We begin with a 67-residue minibinder and its target, an HTH hxlR-type domain-containing protein from Pseudomonadota.

Target: MEPLLKFLAQEWMSHIIWALGQNNALRFAEIRRALPGSISARVLSARLKSLEGKGFVIRCDLSENVRHVEYSLTAEGQALDAELRRSEAFSHARYGQVLARSAGE

Starting design: SSAEITAALESELLLAIAFVRSASFELEERIKAADGKEAKKLKKQLKRMQKYFFRTIGELVEALDQQ

Modelled complex:
């Protein structure tokens, strides 16, 4: 079994990668606002630490006189985001009827 | 064969992850553009879709663990 797929199967993981892939760097609150749905600060913090520990996310503390922390993708995180994007069109061929039926209310 | 079944499950898991990711952001954009009543309806759709796909993803992970 692919350990990476099991890691990505956790809620929010692939969504956080999307949000950081669309932007060069984001602060914590900006990530929360970019995610689809509601995520608690505690859960987001845990997910970001996990992504950092796996080498997909970089946490940059740019604080000087004021607190300024940004999150961005590593090269490995960018490659993972690209792989998920390549799979997207094929995924819609497989699962698009589920979304379309829901939207056709 | 067992190897073929494993490859098929891994492919399906990748597609389910990619779909729930893409569809979630698409629905979020529609929610932002909608009025209050339609936005509320779309938020329910987002929750329902995410719940369905994370259940399916969990089942696929479980099936892979049994291979």
């Amino acid at each position: 079994m692919e350990p990476l797929l099991k890691f990505l199967a956790q809620e929010w993981m692939s969504h956080i990668i999307w949000a950081l892939g669309q932007n060069n760097a984001l602060r914590f609150a900006e990530i929360r606002r970019a995610l689809p749905g509601s995520i608690s600060a505690r859960v987001l913090s845990a997910r970001l630490k996990s992504l950092e520990g796996k080498g997909f996310v970089i946490r940059c503390d740019l604080s000087e006189n004021v607190r300024h922390v940004e999150y961005s993708l590593t090269a490995e995180g960018q490659a993972l985001d690209a792989e998920l994007r390549r799979s997207e069109a094929f995924s819609h061929a497989r699962y698009g009827q589920v979304l379309a039926r829901s939207a056709g209310e | 064969s067992s190897a073929e079944i494993t490859a098929a499950l891994e492919s399906e898991l990748l597609l389910a992850i990619a779909f729930v990711r893409s569809a979630s952001f698409e629905l979020e954009e529609r929610i932002k553009a909608a009025d209050g009543k339609e936005a509320k309806k779309l938020k329910k759709q987002l929750k329902r879709m995410q719940k369905y796909f994370f259940r399916t993803i969990g089942e696929l992970v479980e099936a892979l663990d049994q291979q």

The binder's first helix makes most of the contacts. It lies against the target's helical residues, including Leu5, His15, Trp18 and the stretch from Asp81 to Leu99, and reaches the target's loop residue Pro36. The second helix adds contacts alongside it. Every structure and effect here is computationally predicted, not measured. Substitutions are always in the binder.

## Step 1: Ala18His

Put simply, Ala18His is predicted to make this binder stick to the target far less tightly. Ala18, in the first helix, nestles against the target's Ser87 and Glu88. Histidine keeps Ser87 but trades Glu88 for Leu84, and the binder's Leu14 loses its own contact with Ser87. The ring is probably too bulky or too polar for this spot.

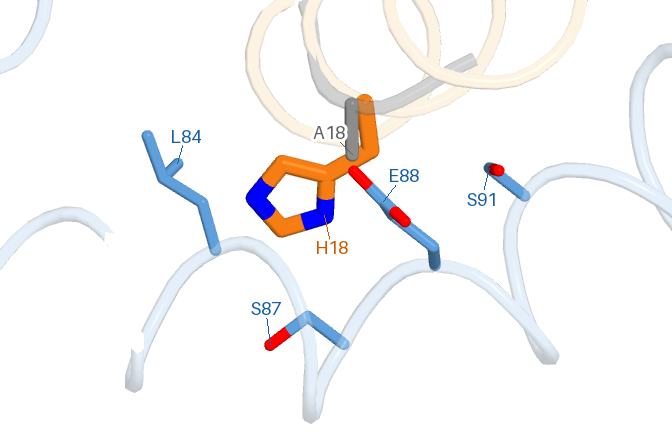
Ala18His near the target's Leu84, Ser87 and Glu88, with the old side chain gray, the new one orange and target residues blue. Here and below, any dashes link polar atoms that lie close in one sampled model; a bond that most other predictions lack is treated as absent in the text.

## Step 2: Gln45His

For Gln45His, predicted affinity stays level with the current lead, still the starting design. Gln45, in the second helix, only grazes the target's Ser102, Ala103 and Glu105. Histidine settles against Ala103, apparently too peripheral a contact to matter.

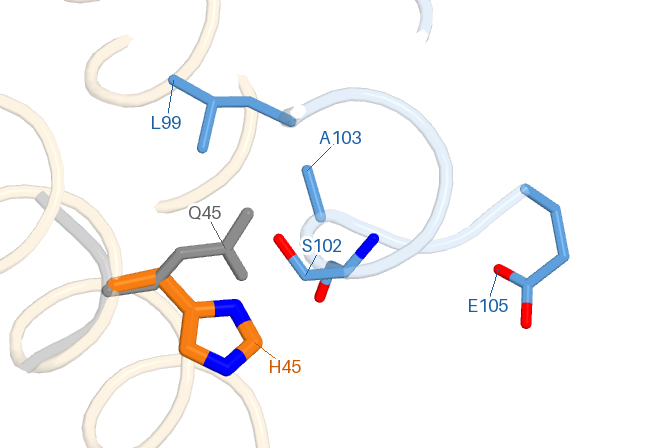
Gln45His beside the target's Ser102, Ala103 and Glu105.

## Step 3: Glu10Arg

The Glu10Arg variant's predicted engagement with the target remains steady. Both side chains rest on the target's Leu5, and arginine adds a salt bridge to its Glu2. Meanwhile, the binder's Arg21 loses a hydrogen bond to the target's Ser14 backbone, which may offset the gain.

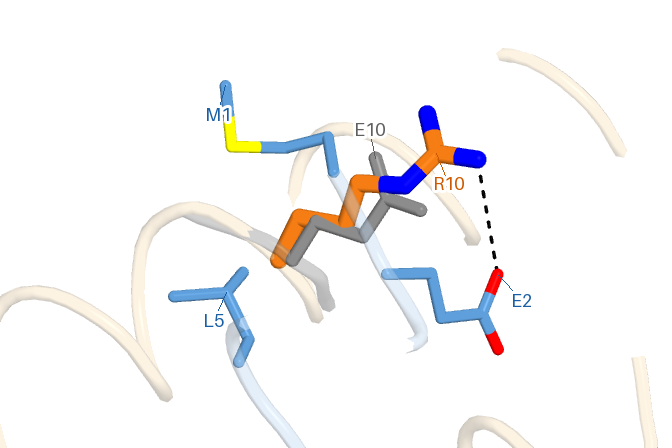
Glu10Arg beside the target's Met1, Glu2 and Leu5.

## Step 4: Glu12Ile

Glu12Ile leaves the binder sticking about as before in the prediction. Glu12 forms a salt bridge with the target's Arg94 and a hydrogen bond with its Tyr95. Isoleucine has only a backbone hydrogen bond to Tyr95, so the charge pair seems dispensable.

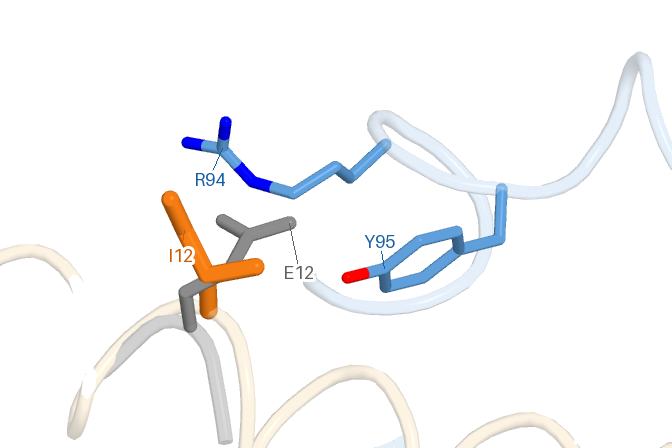
Glu12Ile beside the target's Arg94 and Tyr95.

## Step 5: Ser24Thr

With Ser24Thr, computed affinity falls sharply. Ser24 hydrogen-bonds to the target's His15 and touches its Pro36. Threonine touches both but loses the hydrogen bond. In the binder's second helix, Gln50 lets go of the Pro36 backbone and Phe54 leaves His15. The extra methyl group probably crowds the site, disturbing both the hydroxyl and its neighbors.

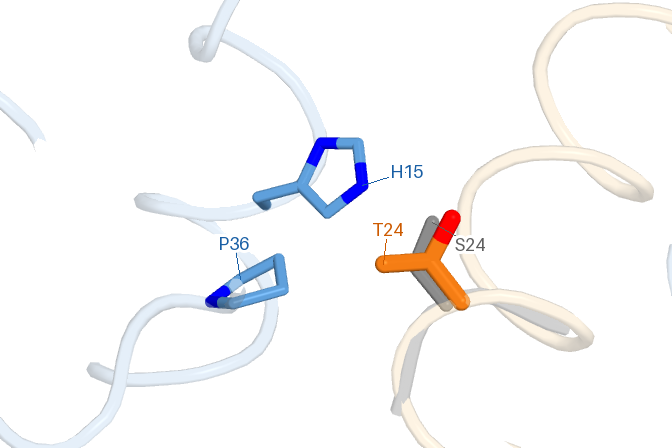
Ser24Thr with the target's His15 and Pro36.

## Step 6: Leu14Ala

The Leu14Ala variant's modelled engagement holds steady. Leu14 lies against the target's Leu5 and Ser87, whereas alanine merely brushes Leu5. The binder's Val20 picks up contacts with the target's His15, so either these compensate or the leucine contributes little.

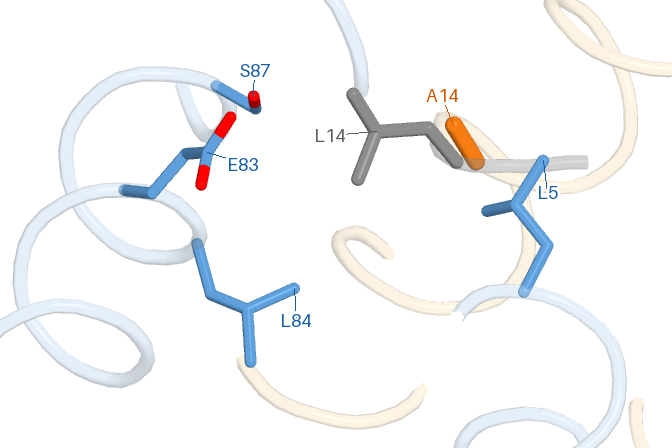
Leu14Ala near the target's Leu5, Leu84 and Ser87.

## Step 7: Glu12Gln

Glu12Gln is expected to leave the binder holding on much as before. Glutamine keeps glutamate's shape without its charge, and gives up the bonds to the target's Arg94 and Tyr95. Like isoleucine, it suggests that this position needs no acid.

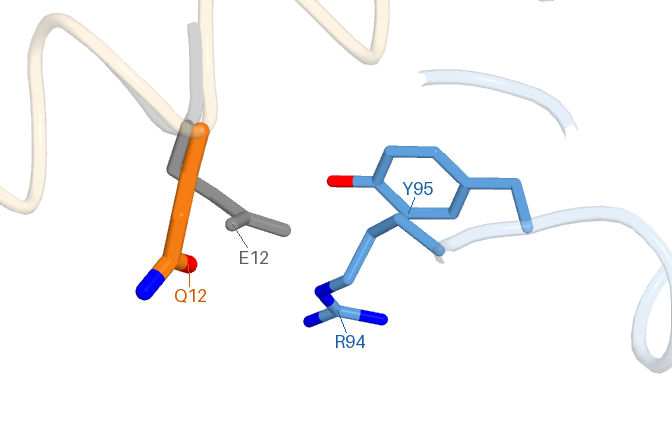
Glu12Gln beside the target's Arg94 and Tyr95.

## Step 8: Leu13Met

For Leu13Met, predicted affinity stays level. Leucine and methionine both lean on the target's Leu5, and similarly sized hydrophobic side chains seem interchangeable here.

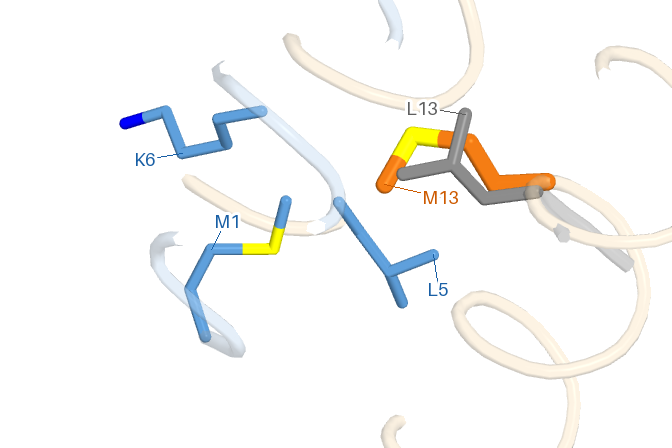
Leu13Met near the target's Met1, Leu5 and Lys6.

## Step 9: Phe19Ala

The Phe19Ala variant's predicted engagement is essentially unchanged. Phe19 spreads across the target's Ser91, His92, Tyr95, Gly96 and Leu99. Alanine retains only Tyr95 and Leu99, while the binder's Met49 gains the target's Ser102. The contacts don't explain why losing so large a ring costs so little.

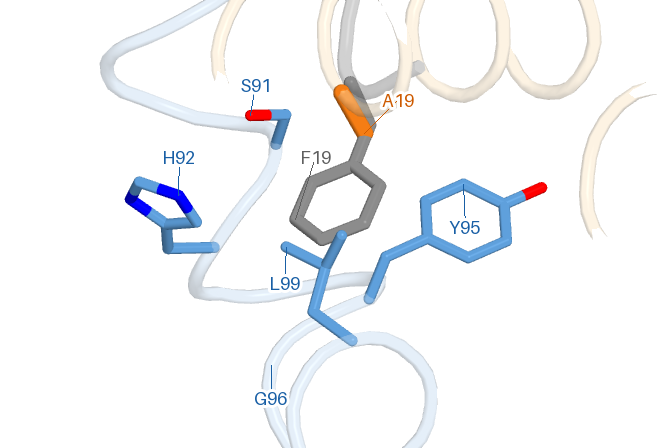
Phe19Ala against the target's Ser91, His92, Tyr95, Gly96 and Leu99.

## Step 10: Glu28Leu

Put simply, Glu28Leu is predicted to make the binder stick more tightly. Both residues sit against the target's Pro36, but a hydrophobic leucine plausibly suits the nonpolar proline ring better than a charged glutamate does. New hydrogen bonds may also help, from the binder's Val20 backbone to the target's His15 and from its Arg48 to the target's Ser102 backbone. This variant becomes the current lead.

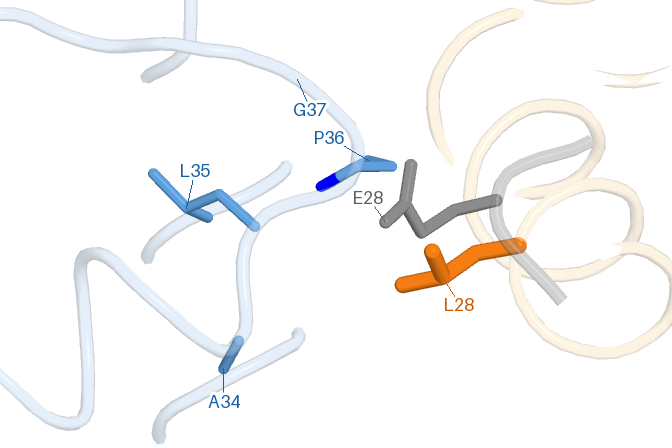
Glu28Leu beside the target's Ala34, Leu35, Pro36 and Gly37.

## Step 11: Arg21Trp

For Arg21Trp, computed affinity drops far below the current lead's. Arg21 runs along the target's His15, Trp18 and Leu84, hydrogen-bonds to the backbone at Ser14 and Asp81, and forms a salt bridge with Asp81. Tryptophan still fits against Trp18 and Leu84 but makes none of those polar bonds. This site appears to need the charged, hydrogen-bonding tip, even with the target's like-charged Arg85 nearby.

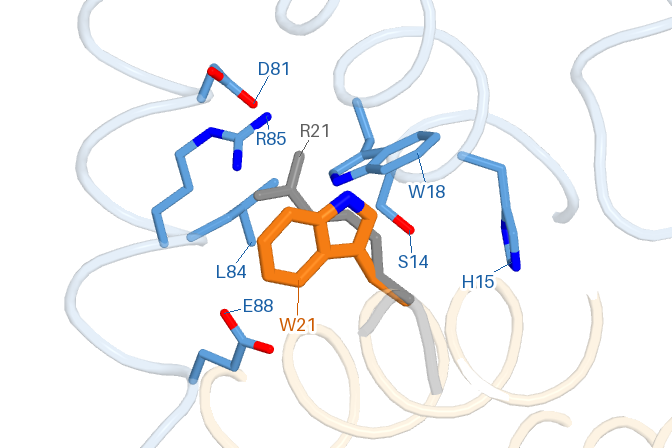
Arg21Trp among the target's Ser14, Trp18, Asp81, Leu84 and Arg85.

## Step 12: Glu10Pro

The Glu10Pro variant's predicted engagement fades. In the current lead, Glu10 touches the target's Met1 and Leu5 and hydrogen-bonds to its Glu2 backbone. Proline scarcely reaches Leu5. Since arginine was tolerated, the likely problem is lost reach, or proline's tendency to distort a helix, rather than lost charge.

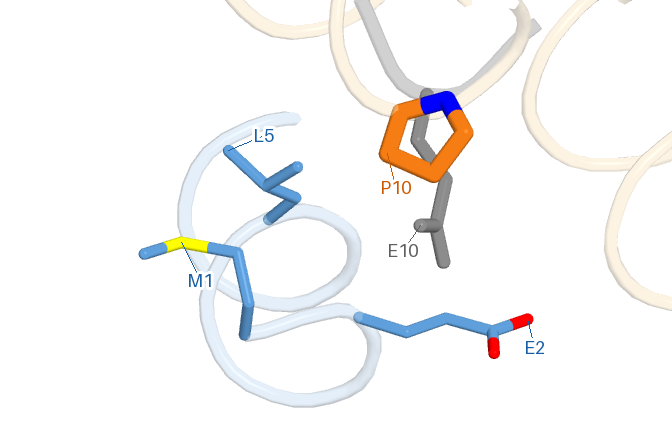
Glu10Pro beside the target's Met1, Glu2 and Leu5.

## Step 13: Phe25Gln

Phe25Gln makes the binder stick less tightly in the model. Phe25 spans the target's His15, Trp18 and Pro36, while glutamine keeps only Trp18. A broad aromatic face probably bridges these rings in a way that a slender polar side chain cannot.

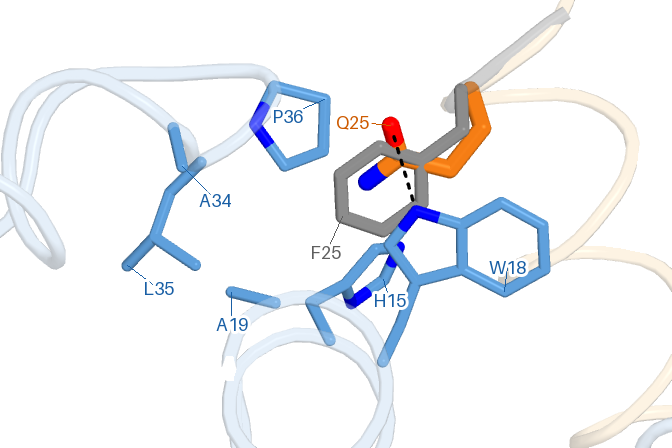
Phe25Gln among the target's His15, Trp18 and Pro36.

## Step 14: Ala18Val

For Ala18Val, predicted affinity rises. In the current lead, Ala18 contacts only the target's Ser87; valine reaches Leu84, Glu88 and Ser91 as well. Taken with the histidine result, this suggests a shallow hollow with room for a compact nonpolar group but not a larger, polar ring. The current lead now carries Ala18Val/Glu28Leu.

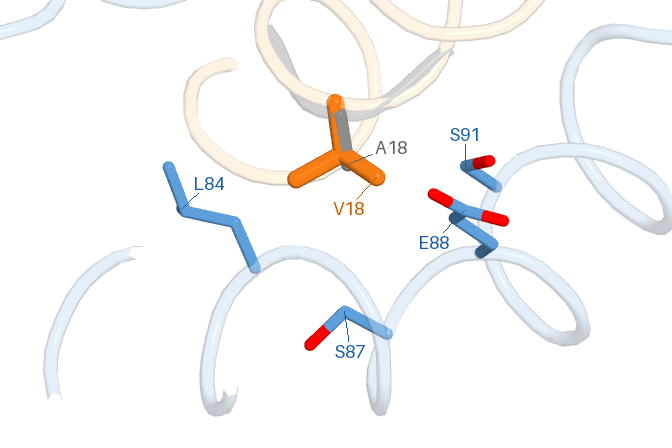
Ala18Val against the target's Leu84, Ser87, Glu88 and Ser91.

## Step 15: Phe25Ile

The Phe25Ile variant's modelled engagement weakens. Like glutamine, isoleucine keeps the target's Trp18 but loses His15 and Pro36, and the binder's Leu46 also slips off Pro36. Hydrophobicity alone seems insufficient, which points to the ring's size and flat shape.

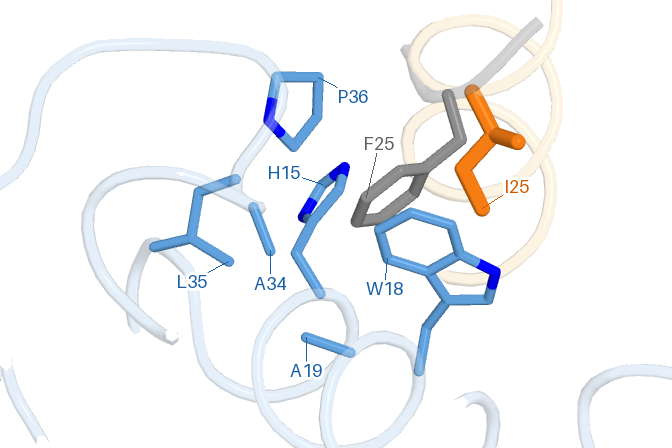
Phe25Ile among the target's His15, Trp18 and Pro36.

## Step 16: Ser22Ala

Ser22Ala is predicted to leave the binder sticking as before. In the current lead, Ser22 touches the target's Trp18 and Glu88 without a hydrogen bond. Alanine keeps Glu88, and the hydroxyl appears to add little.

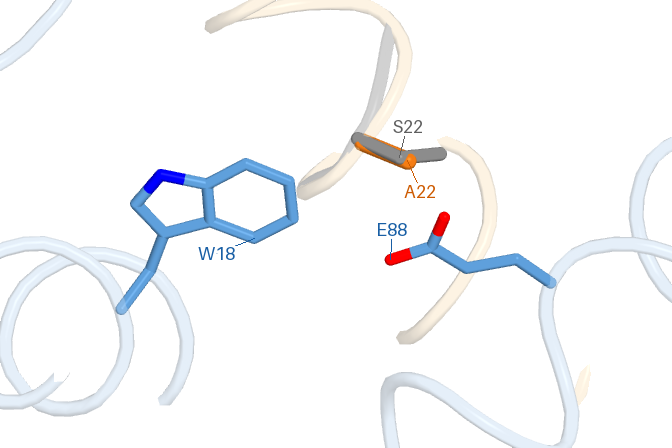
Ser22Ala near the target's Trp18 and Glu88.

## Step 17: Gln45His

For Gln45His, now made on the Ala18Val/Glu28Leu lead, computed affinity stays level. Glutamine already rests on the target's Ala103 here, and histidine simply takes over that contact at the edge of the interface.

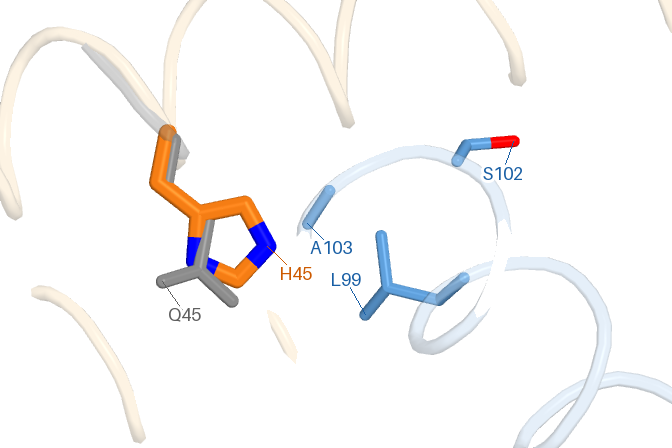
Gln45His near the target's Leu99, Ser102 and Ala103.

## Step 18: Val20His

The Val20His variant's expected engagement remains steady. Val20 hydrogen-bonds through its backbone to the target's His15, while histidine lies against His15 instead. The binder's Phe25 and Gln45 gain contacts too, without a clear net benefit.

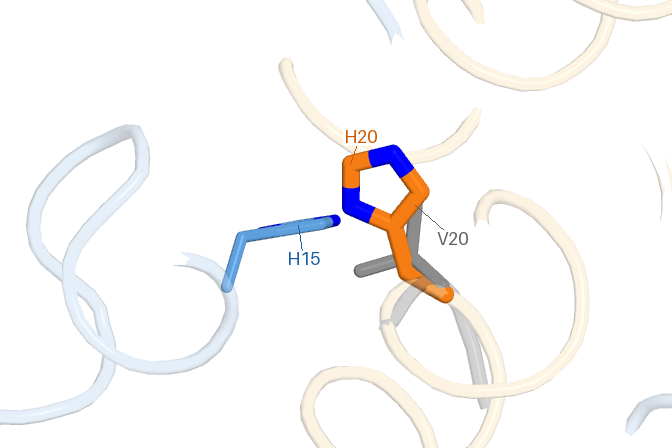
Val20His beside the target's His15.

## What this target wants

The best design is Ala18Val/Glu28Leu, predicted to bind better than the starting design, with a confidently modelled interface.

Final design: SSAEITAALESELLLAIVFVRSASFELLERIKAADGKEAKKLKKQLKRMQKYFFRTIGELVEALDQQ

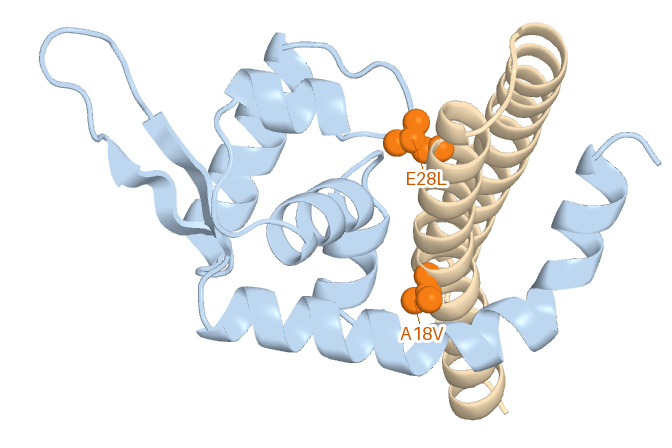
The whole final complex, with the target pale blue, the binder pale orange and the side chains that differ from the start as orange spheres.

The predictions favor an interface carried by the binder's first helix, from position 18 to 28. They favor compact, nonpolar valine at 18, against the target's Leu84 and Ser87, and arginine at 21, paired with the target's Asp81. Around the target's His15, Trp18 and Pro36, they favor a small hydrogen-bonding serine at 24, an aromatic phenylalanine at 25 and a hydrophobic leucine at 28.

Binder positions 12, 13, 14, 19, 20, 22 and 45 tolerate the individual substitutions tried, and position 10 accepts a long side chain of either charge. A contact that looks impressive in a model is therefore not always needed.

The predictions argue against proline at 10, a bulky polar ring at 18, trading the arginine at 21 for an uncharged aromatic, adding even a methyl branch at 24, and giving up the ring at 25.